# A helical minibinder on the surface of a monooxygenase

The surface that this binder covers is a helical stretch of the target, the loop that follows it and the edge of a strand. It presents leucines, prolines, alanines and glycines, with acidic side chains scattered among them. The target is an antibiotic biosynthesis monooxygenase from Actinomycetota, possibly a single domain of it, and the binder is a 69-residue miniprotein that meets it with two helices.

Target sequence: MLQDRRSTLMARPGLVIQFKTKPDTAEQFNDILVRALEHVEAEAGTRPWLTLRAEQDPTVFFLVDLFDDEDARNAHLGGAAAELILGTGGDLLAEAPTPVPTTLVAGKAV

Starting binder: PELTPEEKAEFMREGLRALIEFNRELEAESQAVIDSSPDERERARARLNKRRFARQRRILEKRLRKVSQ

The two are predicted to dock like this:
């Protein structure tokens, strides 16, 4: 089977999500994201998967990820990592997150 | 100025409704694959995805009811 890097890069779908925690739950949410990584490691088609914490507001987090194709994105959205974040993690949020589906325009090391 | 408690609750309800709809769309996409794909492996994967999206939607619906009370 031929793995084609160019095909993977040309139309790669992704997601961008912002999370806003309650004032006293940011550390718990951080821990949820760290735990979710174990499940993401099992997702061959999710790469990269990046969770980021805003420096000016420690209650704000971002998730930026790319997928090999739409099947991989759907598997992730229905997978154990998403279930952990949305379920247990969801109780820690002050706002409901809005997932934004994206298409890769340009990237380095991706 | 800061949002009032009622304004915060309405903002949360709006966000939950949008996320519920996001999951419903994924369920519908999964169902379309179940209904039309000639590939049994693809249909099986879609059935699994549909169940998972439906579960996530129910969690969100429960959360929405709590905010609405």
């Amino acid at each position: 089977m031929l793995q084609d890097r160019r095909s993977t890069l040309m139309a790669r779908p992704g997601l961008v999500i912002q999370f806003k925690t309650k004032p006293d739950t940011a550390e718990q949410f951080n821990d949820i994201l760290v735990r979710a990584l174990e499940h993401v490691e099992a997702e061959a088609g999710t790469r990269p998967w990046l969770t980021l914490r805003a420096e000016q507001d420690p209650t704000v987090f971002f998730l930026v990820d790319l997928f090999d194709d739409e099947d991989a994105r759907n598997a992730h959205l229905g997978g154990a990592a998403a279930e952990l974040i949305l379920g247990t993690g969801g109780d820690l949020l002050a706002e409901a997150p809005t997932p934004v589906p994206t298409t890769l325009v340009a990237g380095k090391a991706v | 100025p800061e949002l009032t408690p009622e304004e915060k609750a309405e903002f949360m309800r709006e966000g939950l409704r949008a996320l519920i709809e996001f999951n419903r769309e994924l369920e519908a996409e999964s169902q379309a694959v179940i209904d039309s794909s000639p590939d049994e492996r693809e249909r099986a994967r879609a059935r699994l995805n549909k169940r998972r999206f439906a579960r996530q939607r129910r969690i969100l619906e429960k959360r929405l009811r709590k905010v609405s009370q």

Every structure here is computed, and every statement about binding comes from a prediction for the interface, not from a measurement. Each mutant is made from the incumbent, the best design so far, and is compared with it.

## The polar contacts of the second helix

The binder bearing R63I is predicted to engage the target far less tightly than the starting design. R63 forms a salt bridge with the target's D91, hydrogen-bonds to the backbone of G87 and lies against G90. Isoleucine can supply neither charge nor side-chain hydrogen bonds, which may be why the mutant has no reliable docked position.

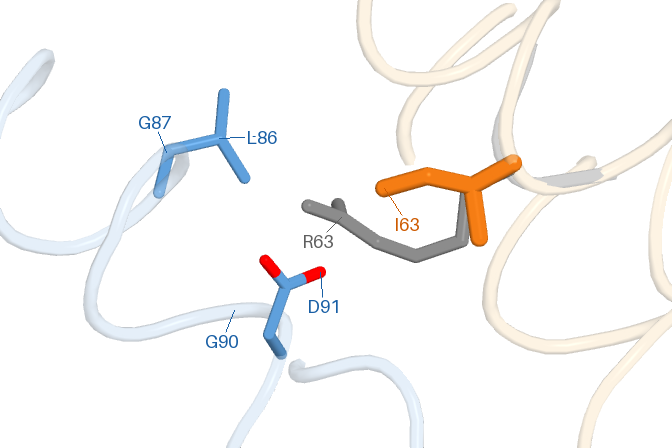
R63I, overlaid on the earlier design's pose, is shown with L86, G87, G90 and D91, with the old side chain gray, the new one orange and target residues blue. Each close-up shows one of several predicted models, with close polar atoms joined by dashes; some don't hold up in repeat predictions, and the text doesn't count them.

R55Y probably leaves the binder holding the target less tightly, according to the prediction. The arginine pairs with the target's E83, and tyrosine removes that charge pairing. The mutant cannot be placed with confidence, so it is unclear whether the lost charge or the fit of the ring is responsible.

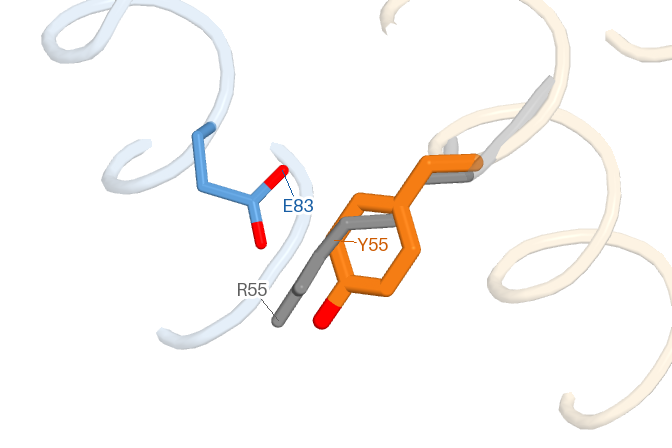
R55Y is shown beside the target's E83.

For N49A, the computed verdict is strongly detrimental. N49 only grazes the target's N74 and A75, yet with alanine the complex becomes uncertain. Such light contacts do not explain so large an effect.

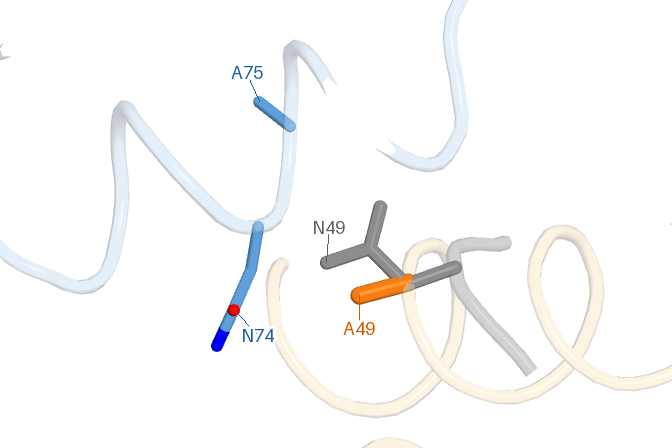
N49A is shown with the target's N74 and A75.

## The nonpolar face of the first helix

One would expect the M12L mutant to bind much more weakly than the incumbent. M12 lies along A94, E95 and A96 in the target's loop. Leucine is also hydrophobic, but it is shorter and branched, and it yields no dependable binding geometry. The loop may need the reach and flexibility of methionine.

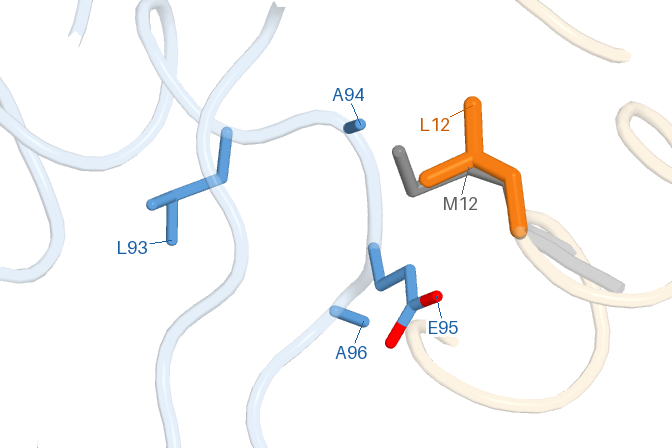
M12L, overlaid on the earlier design's pose, is shown with target residues L93 to A96.

The L26A mutant is predicted to bind far less tightly. L26 rests against the target's L77, in a hydrophobic cluster that includes the binder's F22 and F53. Alanine plausibly leaves a gap there, and the mutant's placement is unresolved.

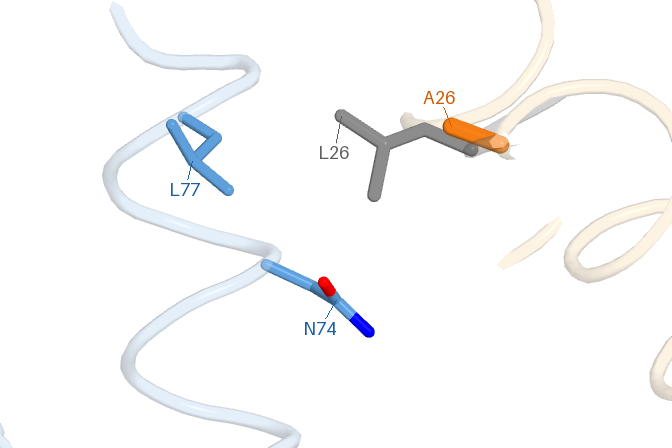
L26A, overlaid on the earlier design's pose, is shown with the target's N74 and L77.

L19V seems not to matter for predicted binding. Leucine contacts the target's P97 and P99, whereas valine contacts T98 between them. The smaller hydrophobic side chain apparently finds an equivalent seat on the loop. With nothing gained, the starting design remains the incumbent.

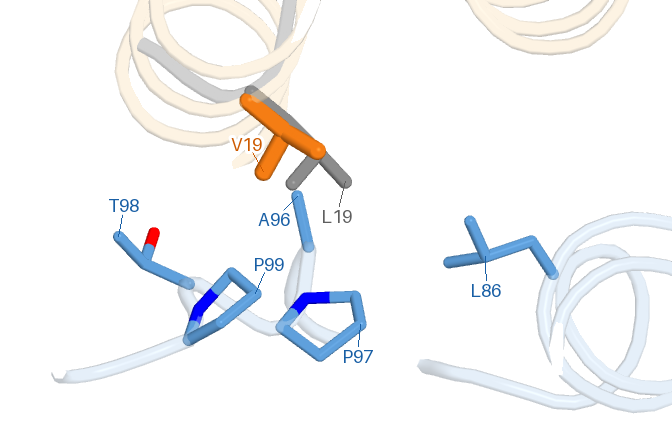
L19V is shown with the target's L86 and A96 to P99.

## Around the target's L77 and L86

The binder bearing Q56M is predicted to engage the target more tightly. Q56, on the second helix, hydrogen-bonds to the backbone of the target's L77 and touches L86. Methionine gives up that bond but spreads over A82, E83 and L86, while the binder's R52 loses its hydrogen bond to the G78 backbone. Broader nonpolar contact appears to outweigh both losses. Q56M is carried forward in the new incumbent.

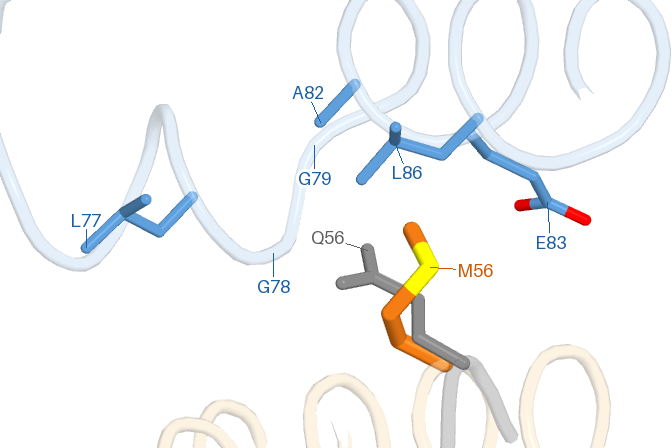
Q56M is shown with the target's L77, G78, G79, A82, E83 and L86.

L26W is expected to leave binding much weaker. In this incumbent, L26 only brushes the target's N74 and L77, and tryptophan in its place gives no trustworthy complex. Since alanine also fares badly, the position seems to need a side chain of about leucine's size, perhaps partly to support the binder's own helices.

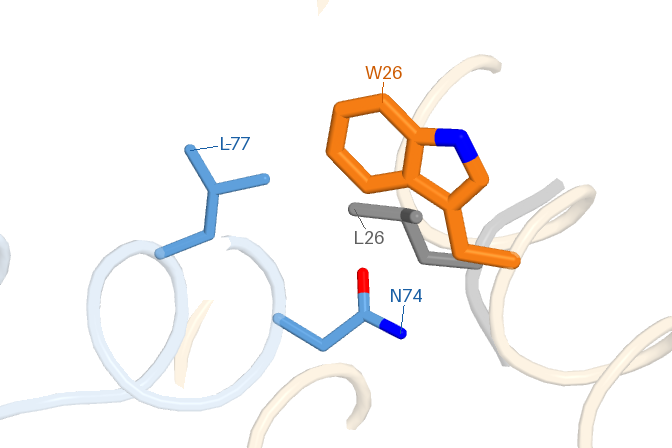
L26W is shown with the target's N74 and L77.

The prediction for F22R is sharply unfavorable. The ring of F22 spans the target's L77 and P99, linking the helical stretch to the loop. Arginine brings a charge to this nonpolar patch, where it would probably be poorly solvated, and no convincing docking emerges.

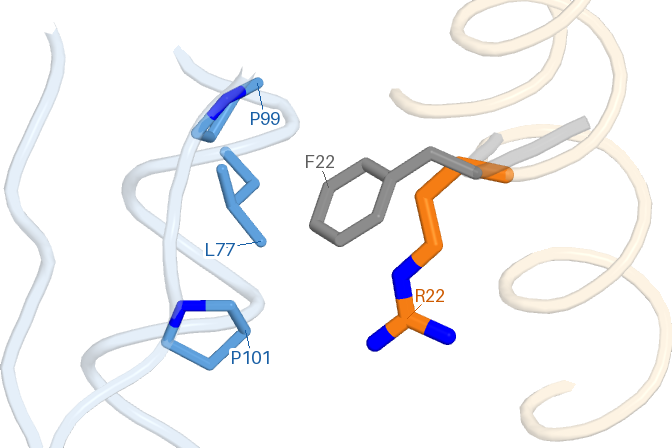
F22R is shown with the target's L77, P99 and P101.

## Opposite the target's A96

One would expect L16A to weaken binding greatly. L16, on the first helix, covers the target's A96. A methyl group is probably too short to maintain that contact, and the mutant's position on the target is uncertain.

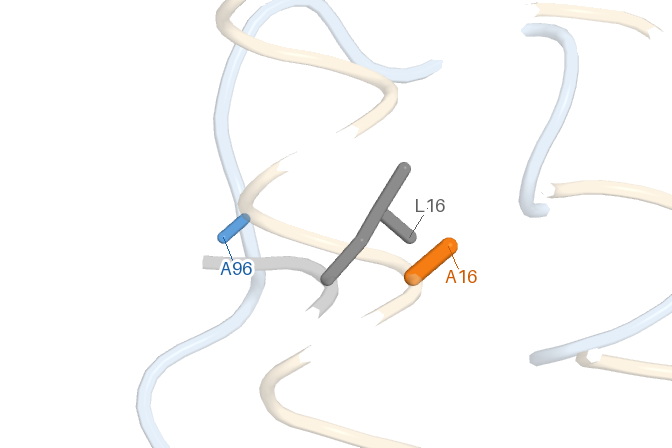
L16A is shown beside the target's A96.

The L16N mutant is also predicted to bind far less tightly than the incumbent, again without a reliable pose. Asparagine is close to leucine in shape, but offers a polar amide to the methyl group of A96. Together, the two substitutions suggest that this position needs both bulk and hydrophobicity.

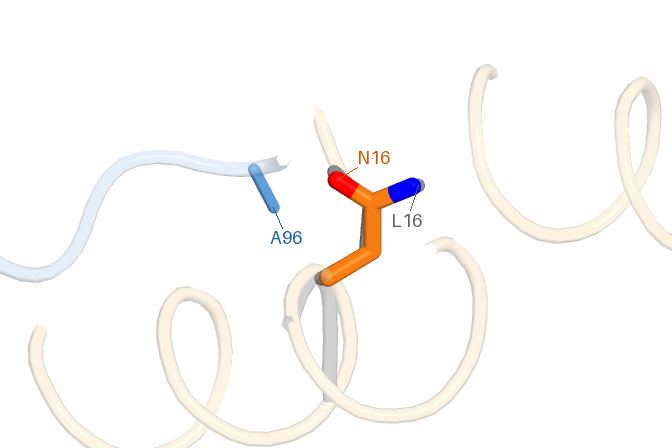
L16N is shown beside the target's A96.

## Close to the target's backbone

R52S seems to help binding in the prediction. In the incumbent, R52 lies against the target's G78 without a hydrogen bond. Serine keeps the contact and bonds to the G78 backbone. Glycine leaves the main chain accessible, which plausibly suits a short polar side chain. The gain comes even though the binder's M56 loses touch with A82 and E83, and its E42 approaches the like-charged D71 of the target. R52S joins Q56M in the incumbent.

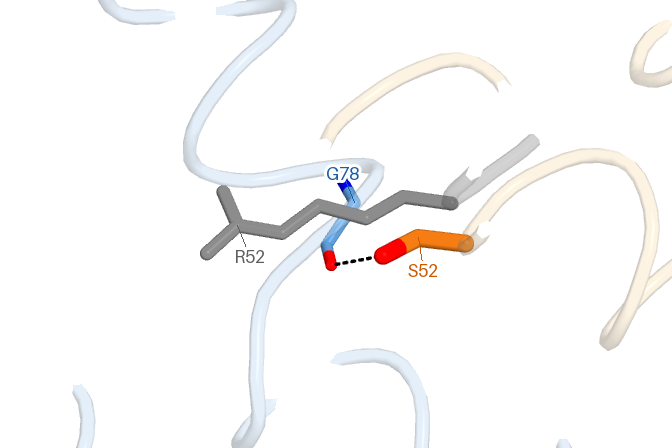
R52S is shown beside the target's G78.

The binder bearing R63S is predicted to engage the target far less tightly. Here R63 hydrogen-bonds to the backbones of both L86 and G87, while retaining its G90 contact and D91 salt bridge. Serine is polar but short and neutral, and the complex is poorly defined. As isoleucine fares similarly, arginine's reach and charged tip are likely to be what matters.

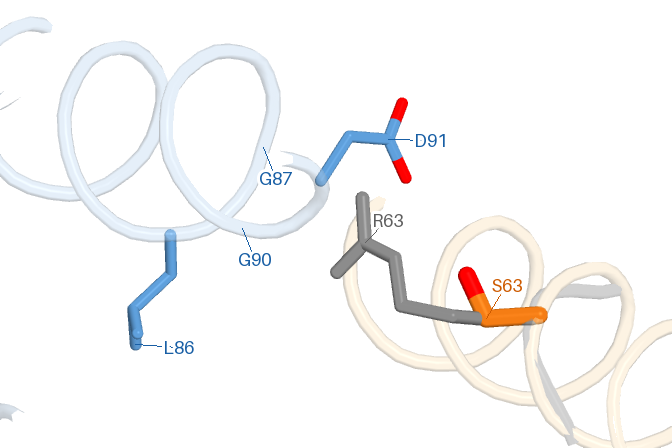
R63S, overlaid on the earlier design's pose, is shown with the target's L86, G87, G90 and D91.

G15V is expected to leave the binder with a much weaker hold. G15, on the first helix, makes only glancing contact with the target's A96. The absence of a side chain may let the helix lie close to the loop, so that valine would wedge them apart. This remains an inference, as the mutant cannot be docked dependably.

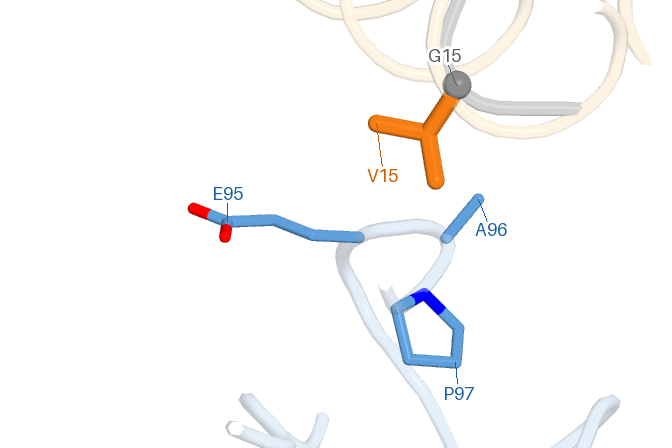
G15V, overlaid on the earlier design's pose, is shown with the target's E95, A96 and P97.

## Facing the target's helical stretch

For N23Y, the computed verdict is strongly beneficial. N23, on the first helix, has no consistent contact with the target. Tyrosine reaches L77 and L86, lying against both and hydrogen-bonding to the L77 backbone. It thus seems to serve both features of this patch, the nonpolar side chains and the accessible main chain.

Other contacts shift too. The binder's M56 regains A82 and E83, its I59 meets E83, and its E42 no longer lies near D71, although S52 loses its hydrogen bond to G78. The incumbent now carries N23Y, R52S and Q56M.

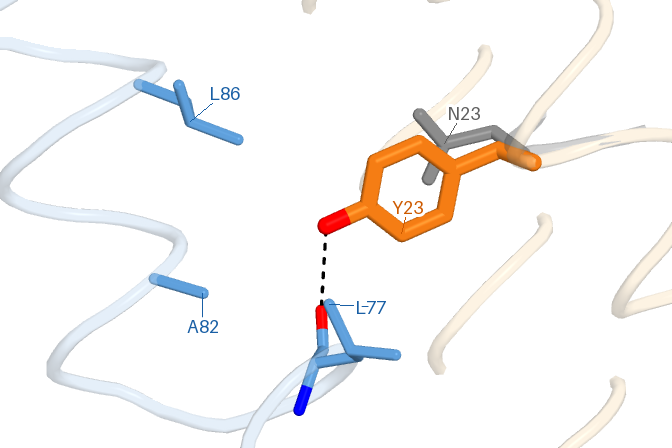
N23Y is shown with the target's L77, A82 and L86.

One would expect the N49Q mutant to bind about as tightly as the incumbent. Asparagine skims the target's N74, and the longer glutamine skims D71, N74 and A75 without forming a firm contact. Given the earlier result with alanine, an amide may be useful here, though the contacts do not show why. N49 is retained.

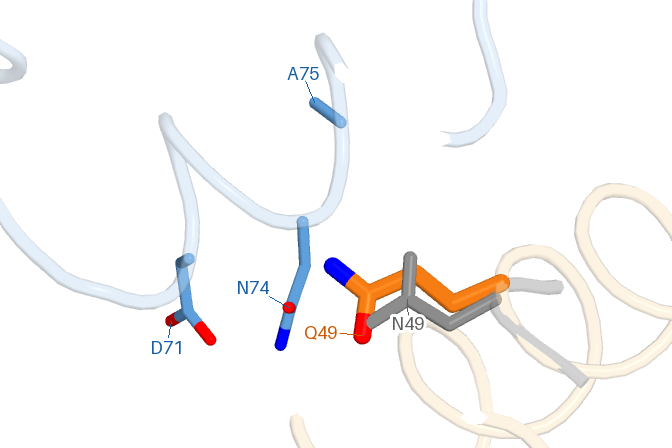
N49Q is shown with the target's D71, N74 and A75.

The R55W mutant is likewise predicted to bind about as tightly as the incumbent. The salt bridge with the target's E83 gives way to a hydrogen bond, which the indole NH can donate. A positive charge is therefore dispensable in this design. Tyrosine can also donate a hydrogen bond but was tested in the starting design, so its poorer result could reflect either geometry or the different background. R55 stays.

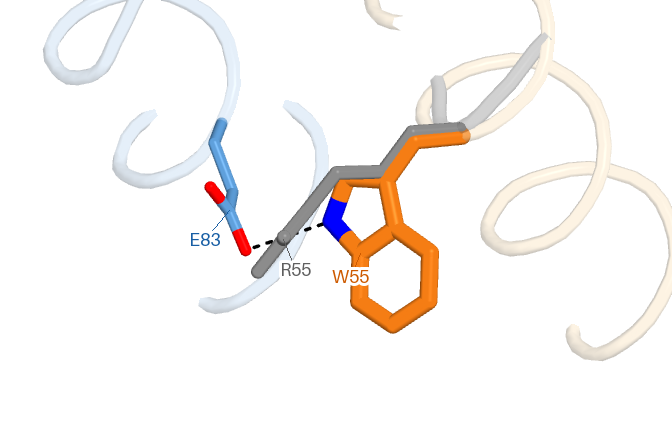
R55W is shown beside the target's E83.

M56W seems to hurt predicted binding. Tryptophan keeps methionine's contacts with the target's A82, E83 and L86 and adds G87. However, the binder's Y23 loses both its hydrogen bond and its packing with L77, and L26 loses contact with L77 as well. The large ring apparently gains surface at the expense of more valuable interactions nearby, and M56 is kept.

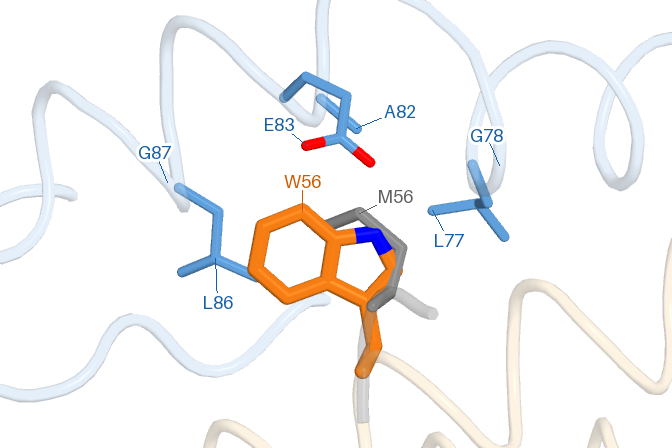
M56W is shown with the target's L77, G78, A82, E83, L86 and G87.

## The whole interface

The best design overall is N23Y/R52S/Q56M. Its modelled interface is confident, and it is predicted to bind far more tightly than the starting design.

Final binder: PELTPEEKAEFMREGLRALIEFYRELEAESQAVIDSSPDERERARARLNKRSFARMRRILEKRLRKVSQ

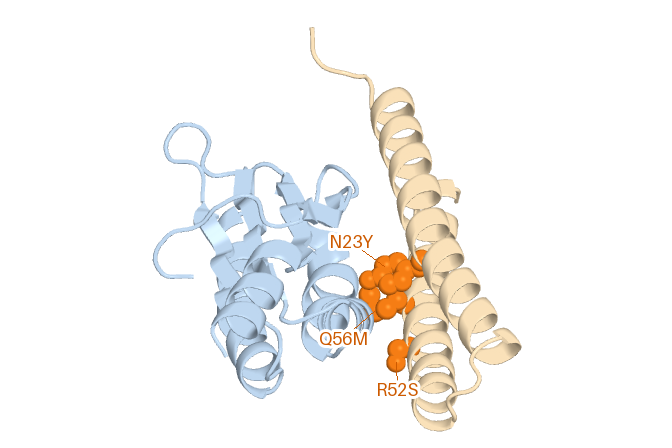
The whole final complex is shown with the target pale blue, the binder pale orange and the side chains that differ from the start as orange spheres.

The predictions favor a binder that surrounds the target's L77 and L86 with well-fitted nonpolar groups. The aromatic F22, the medium-sized L26 and the flexible M56 serve this purpose, along with the untested F53. Y23 contacts both leucines and adds a backbone hydrogen bond. Along the target's loop, they favor methionine at binder position 12, glycine at 15 and leucine at 16, while position 19 accepts leucine or valine.

Among the polar positions, they favor arginine at 63, opposite the target's D91 and the nearby backbone, and a small serine at 52, opposite G78. Position 49 accepts either amide, and position 55 can meet E83 with arginine or tryptophan. The binder's R45 pairs with D71 but is untested.

The changes the predictions disfavor are stripping R63 of its long charged side chain, putting charge at 22 or polarity at 16, trimming 16, 26 or 49 to alanine, introducing branching at 12 or 15, and forcing tryptophan into 26 or 56. Added bulk appears to pay where it reaches uncovered target surface without displacing the contacts around L77.